# Editing a nanobody against a ParE-like toxin

The starting design is a nanobody modelled against a ParE-like toxin from a type II ParDE toxin-antitoxin system of Sphingobacterium.

Target: MAYTLKLLKRAEDELHHSCEWYDSQKRGLARQFLKELDLQFKFIVKNPELYQIQGQGNLRFSPLKKFPFVVIYWFDEGMKIIYVVSIFHTSREPII

Starting nanobody: EVQLVESGGGLVQAGGSLRLSCVASGITFNSLLNAWYRQPPGNERDWVATILEGGTIWADSVKGRFTVSRDNAKNTLYLQMNSLEPEDTATYYCWDAQYDIWGQGTLVTVSS

Here is the predicted structure of the unmutated complex.
């Protein structure tokens, strides 16, 4: 059974702001970012336990390869839900 | 063969509404990430909205006026456009992140 992925409010806001910023900077950059994010989300859905728990709250950190972002998530094995709490820019201070 | 086909464009008065459809063949829309883009005449293609299984995000210029949905049974992505403004005039494209493909586009013209 496949996991369902959900973005929590903070991750949703961060994704929105990143898409707006990249779209304003260069043609196609927001698209490249979204493509890389989709690949990373698919990898997490198939392997939610692969990334070690770091910090508090059972959070796991999954870095993008070509963009300076980390997907911060936890998952509920019983419900088969992955909760993305942040799509975090690595040059910023962690909020979680 | 993998294909996306947009439809539903046309001429509409400012303040009006349109519903665009994007039908996929050769793939199924995946549950993670699809998007709508638009290209105003003489301009570059701009991001409009992204749909994920976990939610929807919007460009600031369309927030509150457009809604994206996906019907997996019909393999179709929708863009409901309300309160249209002349600035919304563009060719609208759907995009699938997995295959990085576009449809042919559908023209929306909003007259004042």
């Amino acid at each position: 059974m496949a996991y369902t992925l959900k973005l929590l409010k903070r991750a949703e806001d961060e994704l929105h702001h990143s898409c707006e910023w990249y779209d304003s900077q260069k043609r196609g950059l927001a698209r490249q970012f979204l493509k890389e994010l989709d690949l990373q989300f698919k990898f997490i859905v198939k392997n939610p336990e692969l990334y070690q728990i770091q910090g508090q709250g059972n959070l796991r950190f999954s870095p993008l390869k070509k963009f300076p972002f980390v997907v911060i998530y936890w998952f509920d094995e019983g419900m088969k839900i992955i909760y993305v709490v942040s799509i975090f820019h690595t040059s910023r201070e962690p909020i979680i | 063969e993998v294909q996306l086909v947009e439809s539903g464009g046309g001429l509409v008065q400012a303040g009006g509404s349109l519903r665009l459809s994007c039908v996929a063949s050769g793939i199924t829309f995946n549950s993670l990430l699809n998007a709508w883009y638009r290209q105003p005449p003489g301009n570059e293609r701009d991001w409009v909205a992204t749909i994920l299984e976990g939610g929807t995000i919007w460009a600031d210029s369309v927030k509150g006026r457009f809604t994206v949905s996906r019907d997996n049974a019909k393999n179709t992505l929708y863009l409901q456009m309300n309160s249209l403004e002349p600035e919304d005039t563009a060719t609208y494209y759907c995009w699938d992140a997995q295959y990085d493909i576009w449809g042919q586009g559908t023209l929306v013209t909003v007259s004042s």

Residues are numbered sequentially along each chain, without an antibody numbering scheme. All structures and outcomes here are computed predictions, not assay results.

The nanobody lies across two helical stretches and a strand of the toxin. Its CDR2 reaches the strand at Thr4 to Leu7 and the helix around His16, which the framework's Trp47 and Asp60 also meet. CDR1 and CDR3 cover the other helical stretch, from the toxin's Arg31 to Lys42.

## 1. N30D

N30D, in CDR1, is predicted to be harmless, with no real gain. Asparagine only grazes the toxin's Lys42, and so does aspartate, so the new negative charge forms no salt bridge. The starting design stays.

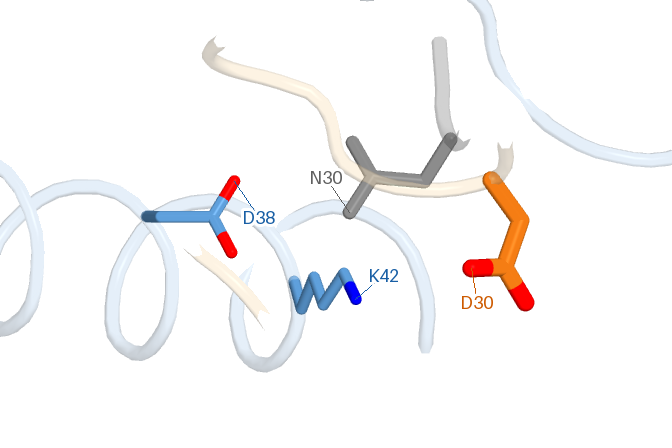
N30D beside the toxin's Asp38 and Lys42, with the old side chain gray, the new one orange and target residues blue. Here and below, any dashes link polar atoms that lie close in one sampled model; some don't hold up in repeat predictions, and the text doesn't count them.

## 2. L33I and I57L

L33I in CDR1 and I57L in CDR2 together leave the score about level. Ile33 keeps leucine's contacts with the toxin's Leu34 and Asp38, adding Leu37 and a backbone hydrogen bond to Asp38. Leu57 adds the toxin's Glu12 to Leu15 and His16. The extra contacts bring no net benefit, and neither edit is kept.

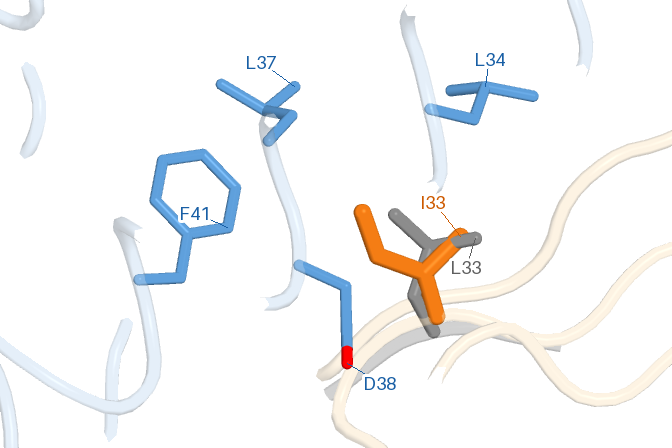
L33I with the toxin's Leu34, Leu37, Asp38 and Phe41.

## 3. W58A and Q98K

Combining W58A in CDR2 with Q98K in CDR3 is expected to hurt badly. Trp58 hydrogen-bonds through its backbone to the toxin's His16, and Gln98 hydrogen-bonds to Lys42. The variant cannot be placed reliably. Losing a large ring could unsettle the nanobody, and lysine could repel Lys42, but the effects cannot be separated.

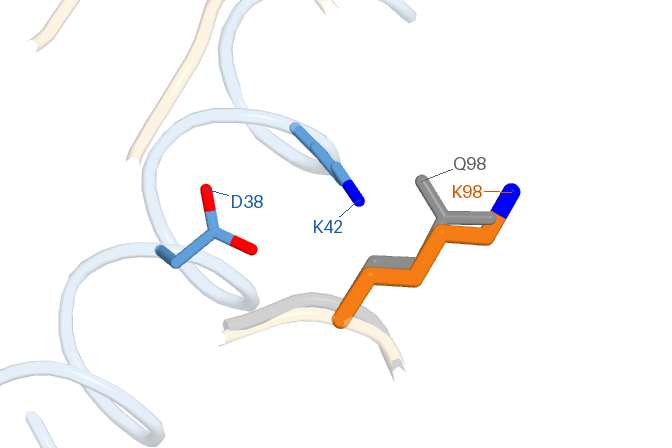
Q98K near the toxin's Asp38 and Lys42.

## 4. L52Q

L52Q, in CDR2, is far inferior by the score. Leu52 rests against Leu7 on the toxin's strand, while glutamine yields no trustworthy model of the complex. A polar amide probably suits this greasy spot poorly.

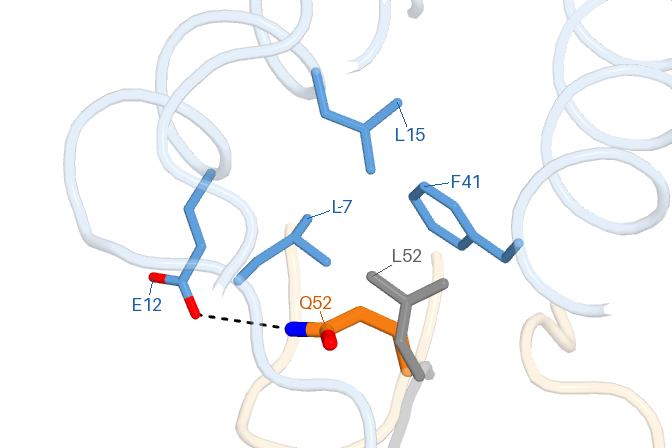
L52Q among the toxin's Leu7, Glu12, Leu15 and Phe41.

## 5. N30S and Q98K

Together, N30S and Q98K are predicted to be harmful. Both nanobody positions start near the toxin's Lys42, Asn30 brushing it and Gln98 hydrogen-bonding to it. The variant's placement is uncertain. Charge repulsion is again plausible, though serine may share the blame.

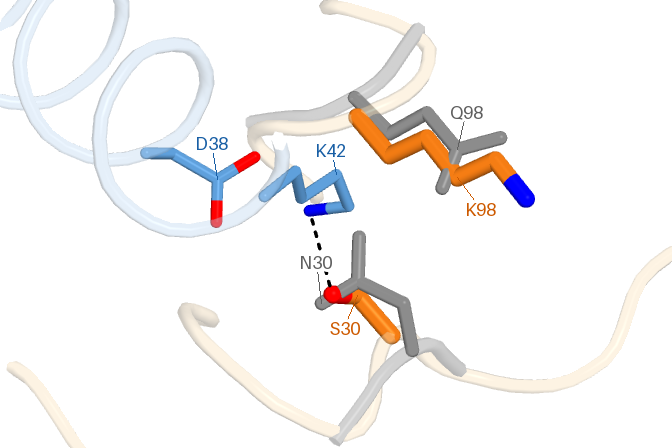
Q98K and N30S with the toxin's Asp38 and Lys42.

## 6. L33Y and T56I

With L33Y in CDR1 and T56I in CDR2, the design is expected to suffer greatly. Leu33 sits against the toxin's Leu34 and Asp38, whereas Thr56 only skims Glu12. No dependable arrangement emerges. Tyrosine may be too bulky against the helix, but it is not tested alone.

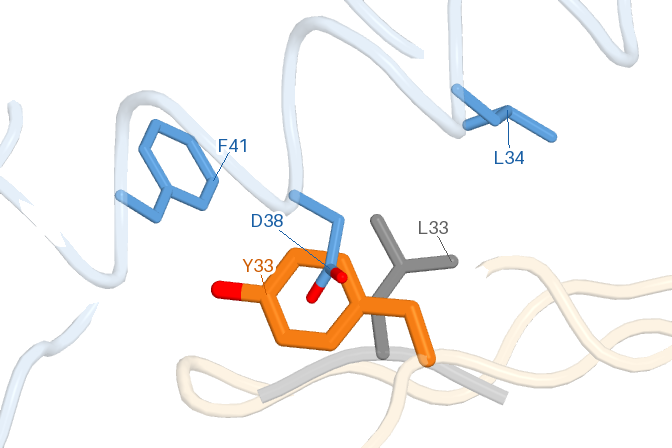
L33Y beside the toxin's Leu34, Asp38 and Phe41.

## 7. E53D and Q98K

The pairing of E53D in CDR2 with Q98K scores as far inferior. Glu53, which leans on the toxin's Thr4, is shortened, and Gln98 again gives way to a positive charge. The new contacts are too uncertain to read. Every variant with Lys98 has lost ground, though always with a second edit present.

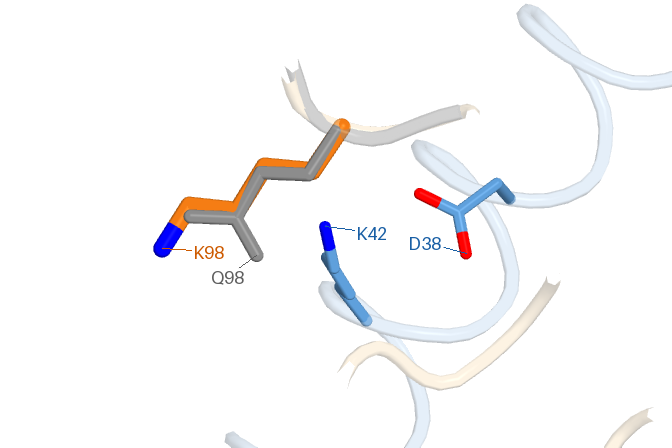
Q98K shown with the toxin's Asp38 and Lys42.

## 8. E53K

On its own, E53K is predicted to be very harmful. The nanobody's charge is reversed next to the toxin's Thr4, and the complex no longer models convincingly. Glu53 has no salt bridge to lose, so its contacts do not explain the drop.

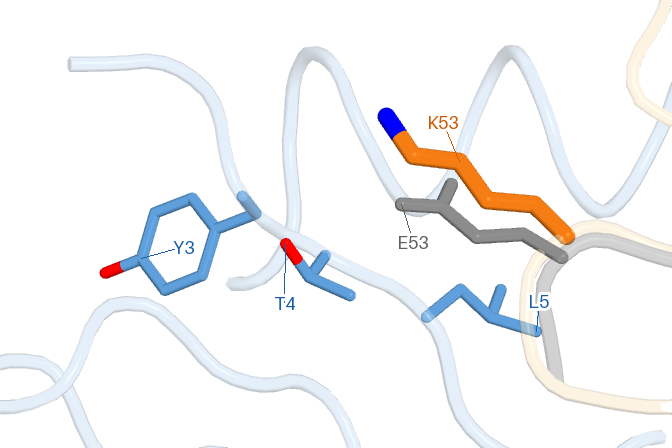
E53K alongside the toxin's Tyr3, Thr4 and Leu5.

## 9. D100E

Lengthening a CDR3 acid with D100E is expected to hurt. Asp100 forms salt bridges with the toxin's Arg31 and Lys35, while the glutamate variant has no clear placement. The charge is unchanged, which suggests that side-chain reach matters here.

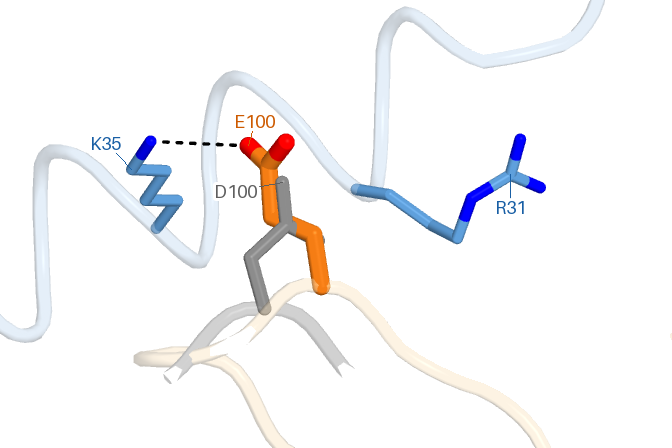
D100E with the toxin's Arg31 and Lys35.

## 10. L52T and Q98W

The variant carrying L52T and Q98W is inferior by the score. Threonine makes the contact point for the toxin's Leu7 smaller and more polar, and tryptophan replaces the amide that bonds to Lys42 with a bulky ring. Either could be costly, and the model is too unsure to tell.

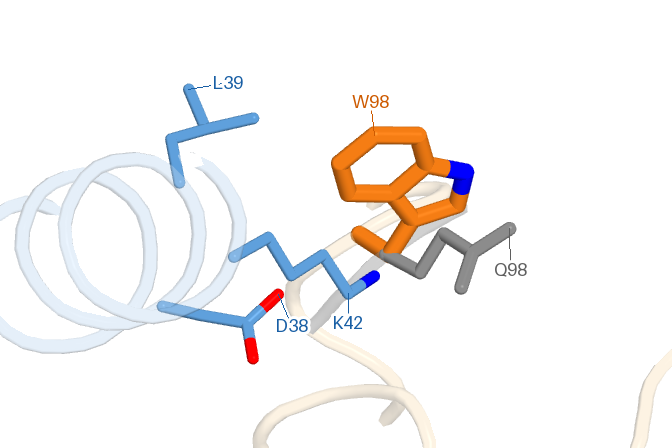
Q98W, laid onto the earlier design's pose, near the toxin's Asp38, Leu39 and Lys42.

## 11. L33M and A97T

L33M in CDR1 plus A97T in CDR3 is predicted to be harmful. Leu33 and Ala97 both touch the toxin's Asp38, so a longer chain and a larger, branched one might crowd that area. With no reliable structure for the variant, this is a guess. The starting design remains the best design so far.

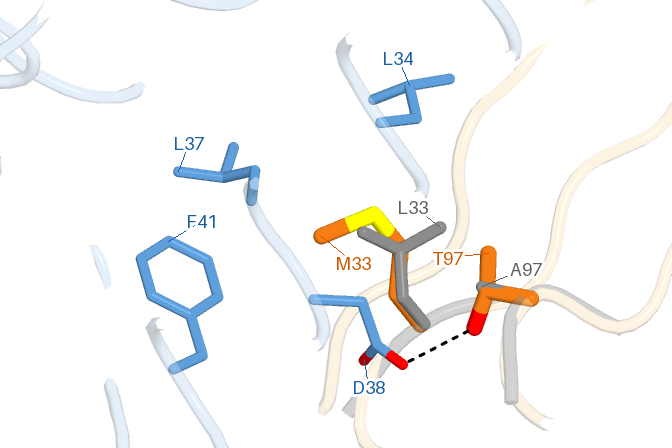
L33M and A97T with the toxin's Leu34, Leu37, Asp38 and Phe41.

## 12. L33I and Q98S

Pairing L33I with Q98S is expected to help. Ile33 extends leucine's footprint on the toxin from Leu34 and Asp38 to Leu37 and Phe41, and gains a backbone hydrogen bond to Asp38. Ser98 hydrogen-bonds to both Asp38 and Lys42, where glutamine bonded only to Lys42. A small hydroxyl seems well suited to these opposite charges, although neither edit is isolated. Both are carried forward.

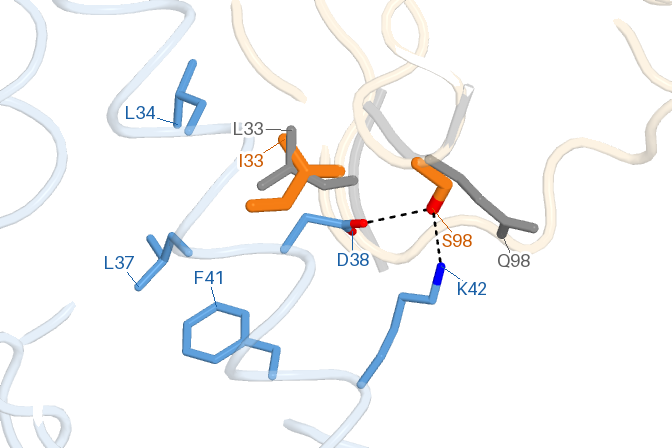
L33I and Q98S against the toxin's Leu34, Leu37, Asp38, Phe41 and Lys42.

## 13. L32E and I33F

Two CDR1 edits, L32E and I33F, give a design that scores as inferior. Glu32 keeps the backbone bond to the toxin's Asp38 and the contact with Phe41, but loses Lys42. Phe33 retains isoleucine's contacts and reaches Leu15 too. An acid near Asp38 or an oversized ring may be responsible, and both edits are dropped.

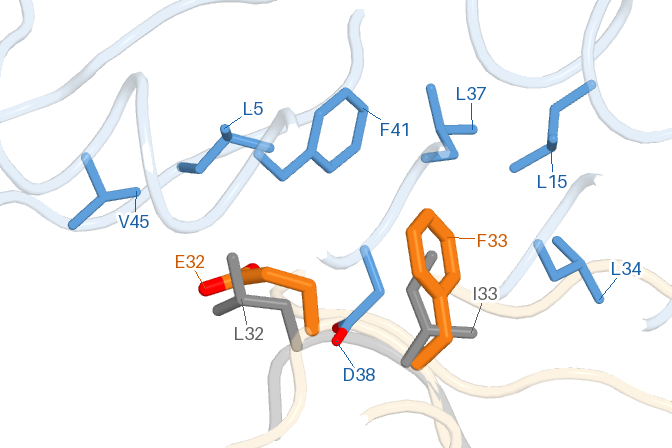
I33F and L32E amid toxin residues including Leu15, Leu34, Asp38 and Phe41.

## 14. I57V

Trimming a CDR2 side chain with I57V is predicted to be helpful. Valine still meets the toxin's Glu12, Leu15 and His16 but gives up Cys19. Elsewhere, the nanobody's Tyr37 gains a hydrogen bond to the toxin's Arg31 backbone, and its Thr50 settles against Leu34. The smaller residue may let the surfaces seat better. This becomes the best design so far.

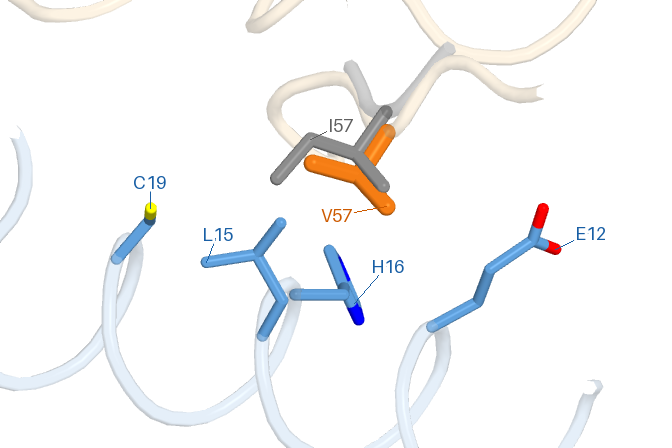
I57V with the toxin's Glu12, Leu15, His16 and Cys19.

## 15. L32F

L32F is expected to hurt. Phenylalanine preserves Leu32's contacts with the toxin's Asp38, Phe41 and Lys42, and adds Leu5 and Val45. Nothing in these contacts accounts for the loss, but they show that touching more of the target need not improve a design. Leucine stays.

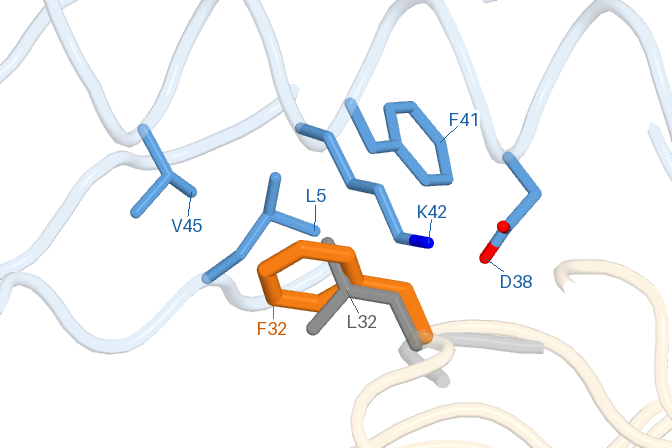
L32F near the toxin's Leu5, Asp38, Phe41, Lys42 and Val45.

## 16. L32N and E53L

L32N with E53L is predicted to make little difference. Asn32 trades leucine's snug contacts and backbone bond for a hydrogen bond to the toxin's Lys42. Leu53 leaves the toxin's Thr4 and only brushes Leu5. Both positions appear to have some latitude, unless the effects cancel. Neither edit is adopted.

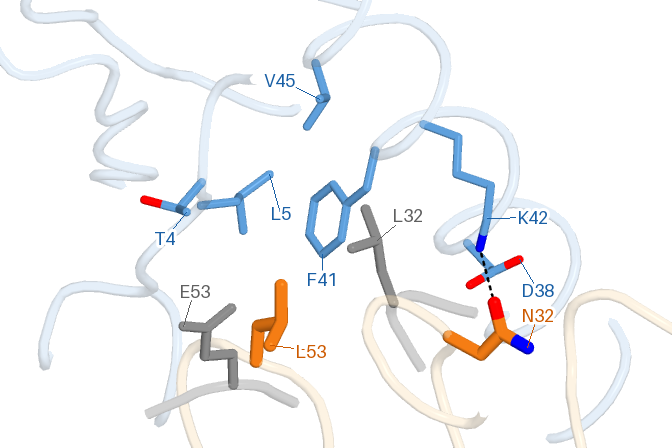
L32N and E53L with toxin residues including Thr4, Leu5, Phe41 and Lys42.

## 17. L52V and W58Y

The CDR2 pair L52V and W58Y is superior by the score. Val52 holds the toxin's Leu7 and Phe41, as leucine does in the best design so far, and Tyr58 keeps the backbone bond to His16. Both are smaller while staying hydrophobic or aromatic, but the unchanged contacts reveal neither the reason for the gain nor which edit supplies it. Both are kept.

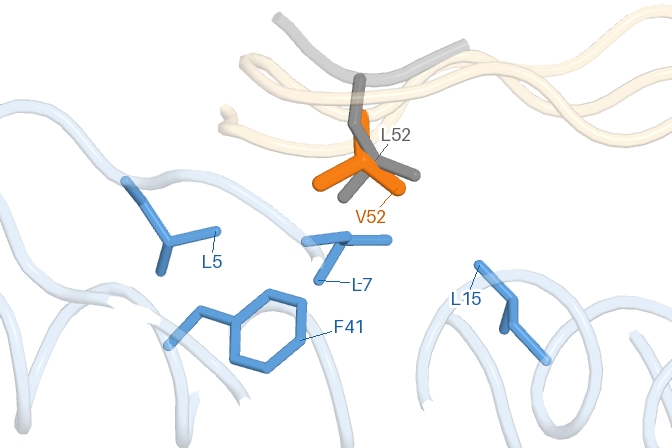
L52V among the toxin's Leu5, Leu7, Leu15 and Phe41.

## 18. G55S

G55S, in CDR2, is expected to help. Glycine scarcely reaches the toxin's Glu12, whereas serine nestles against Leu7 and Glu12, hydrogen-bonding to Glu12 and the Leu7 backbone. It likely helps by tying the loop to both strand and helix. The nanobody's Trp47 also regains contact with His16, while its Glu53 loses Thr4. The edit is kept.

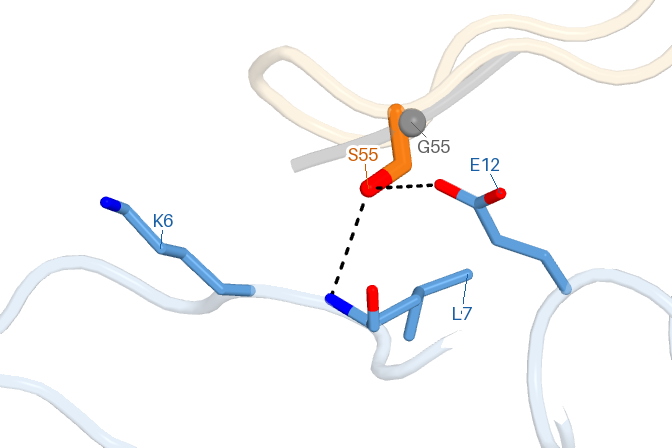
G55S with the toxin's Lys6, Leu7 and Glu12.

## The resulting design

The overall best carries L33I, L52V, G55S, I57V, W58Y and Q98S. It is far superior to the start by the score, and its interface is modelled with confidence.

Final nanobody: EVQLVESGGGLVQAGGSLRLSCVASGITFNSLINAWYRQPPGNERDWVATIVEGSTVYADSVKGRFTVSRDNAKNTLYLQMNSLEPEDTATYYCWDASYDIWGQGTLVTVSS

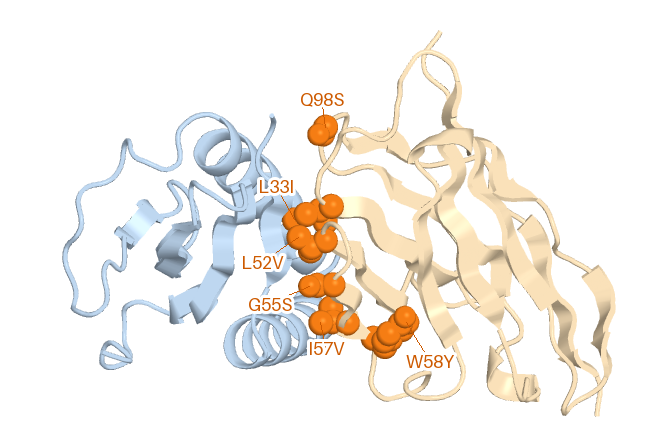
The final complex, with the toxin pale blue, the nanobody pale orange and side chains that differ from the start as orange spheres.

## What this target wants

The predictions favor compact hydrophobic side chains on the toxin's nonpolar surface: the binder's Ile33 against Leu34, Leu37 and Phe41, its Val52 against Leu7 and Phe41, and its Val57 by Leu15. At binder position 32, leucine is preferred to phenylalanine.

They also favor small hydroxyls at polar sites, with the binder's Ser55 linking Glu12 to the Leu7 backbone and its Ser98 bridging Asp38 and Lys42. The binder's Asp100 supplies a short acid for Arg31 and Lys35. Its Trp47, Trp95 and Trp102 cover the helices and its Asp60 bonds to His16, though none of these four is tested by an edit.

The single edits predicted to be worth avoiding are glutamine at binder position 52, lysine at 53, glutamate at 100 and phenylalanine at 32. Lysine or tryptophan at 98, aromatic rings at 33 and alanine at 58 are also suspect, but appear only in paired edits. Overall, the models favor close fit and well-placed hydrogen bonds over added bulk.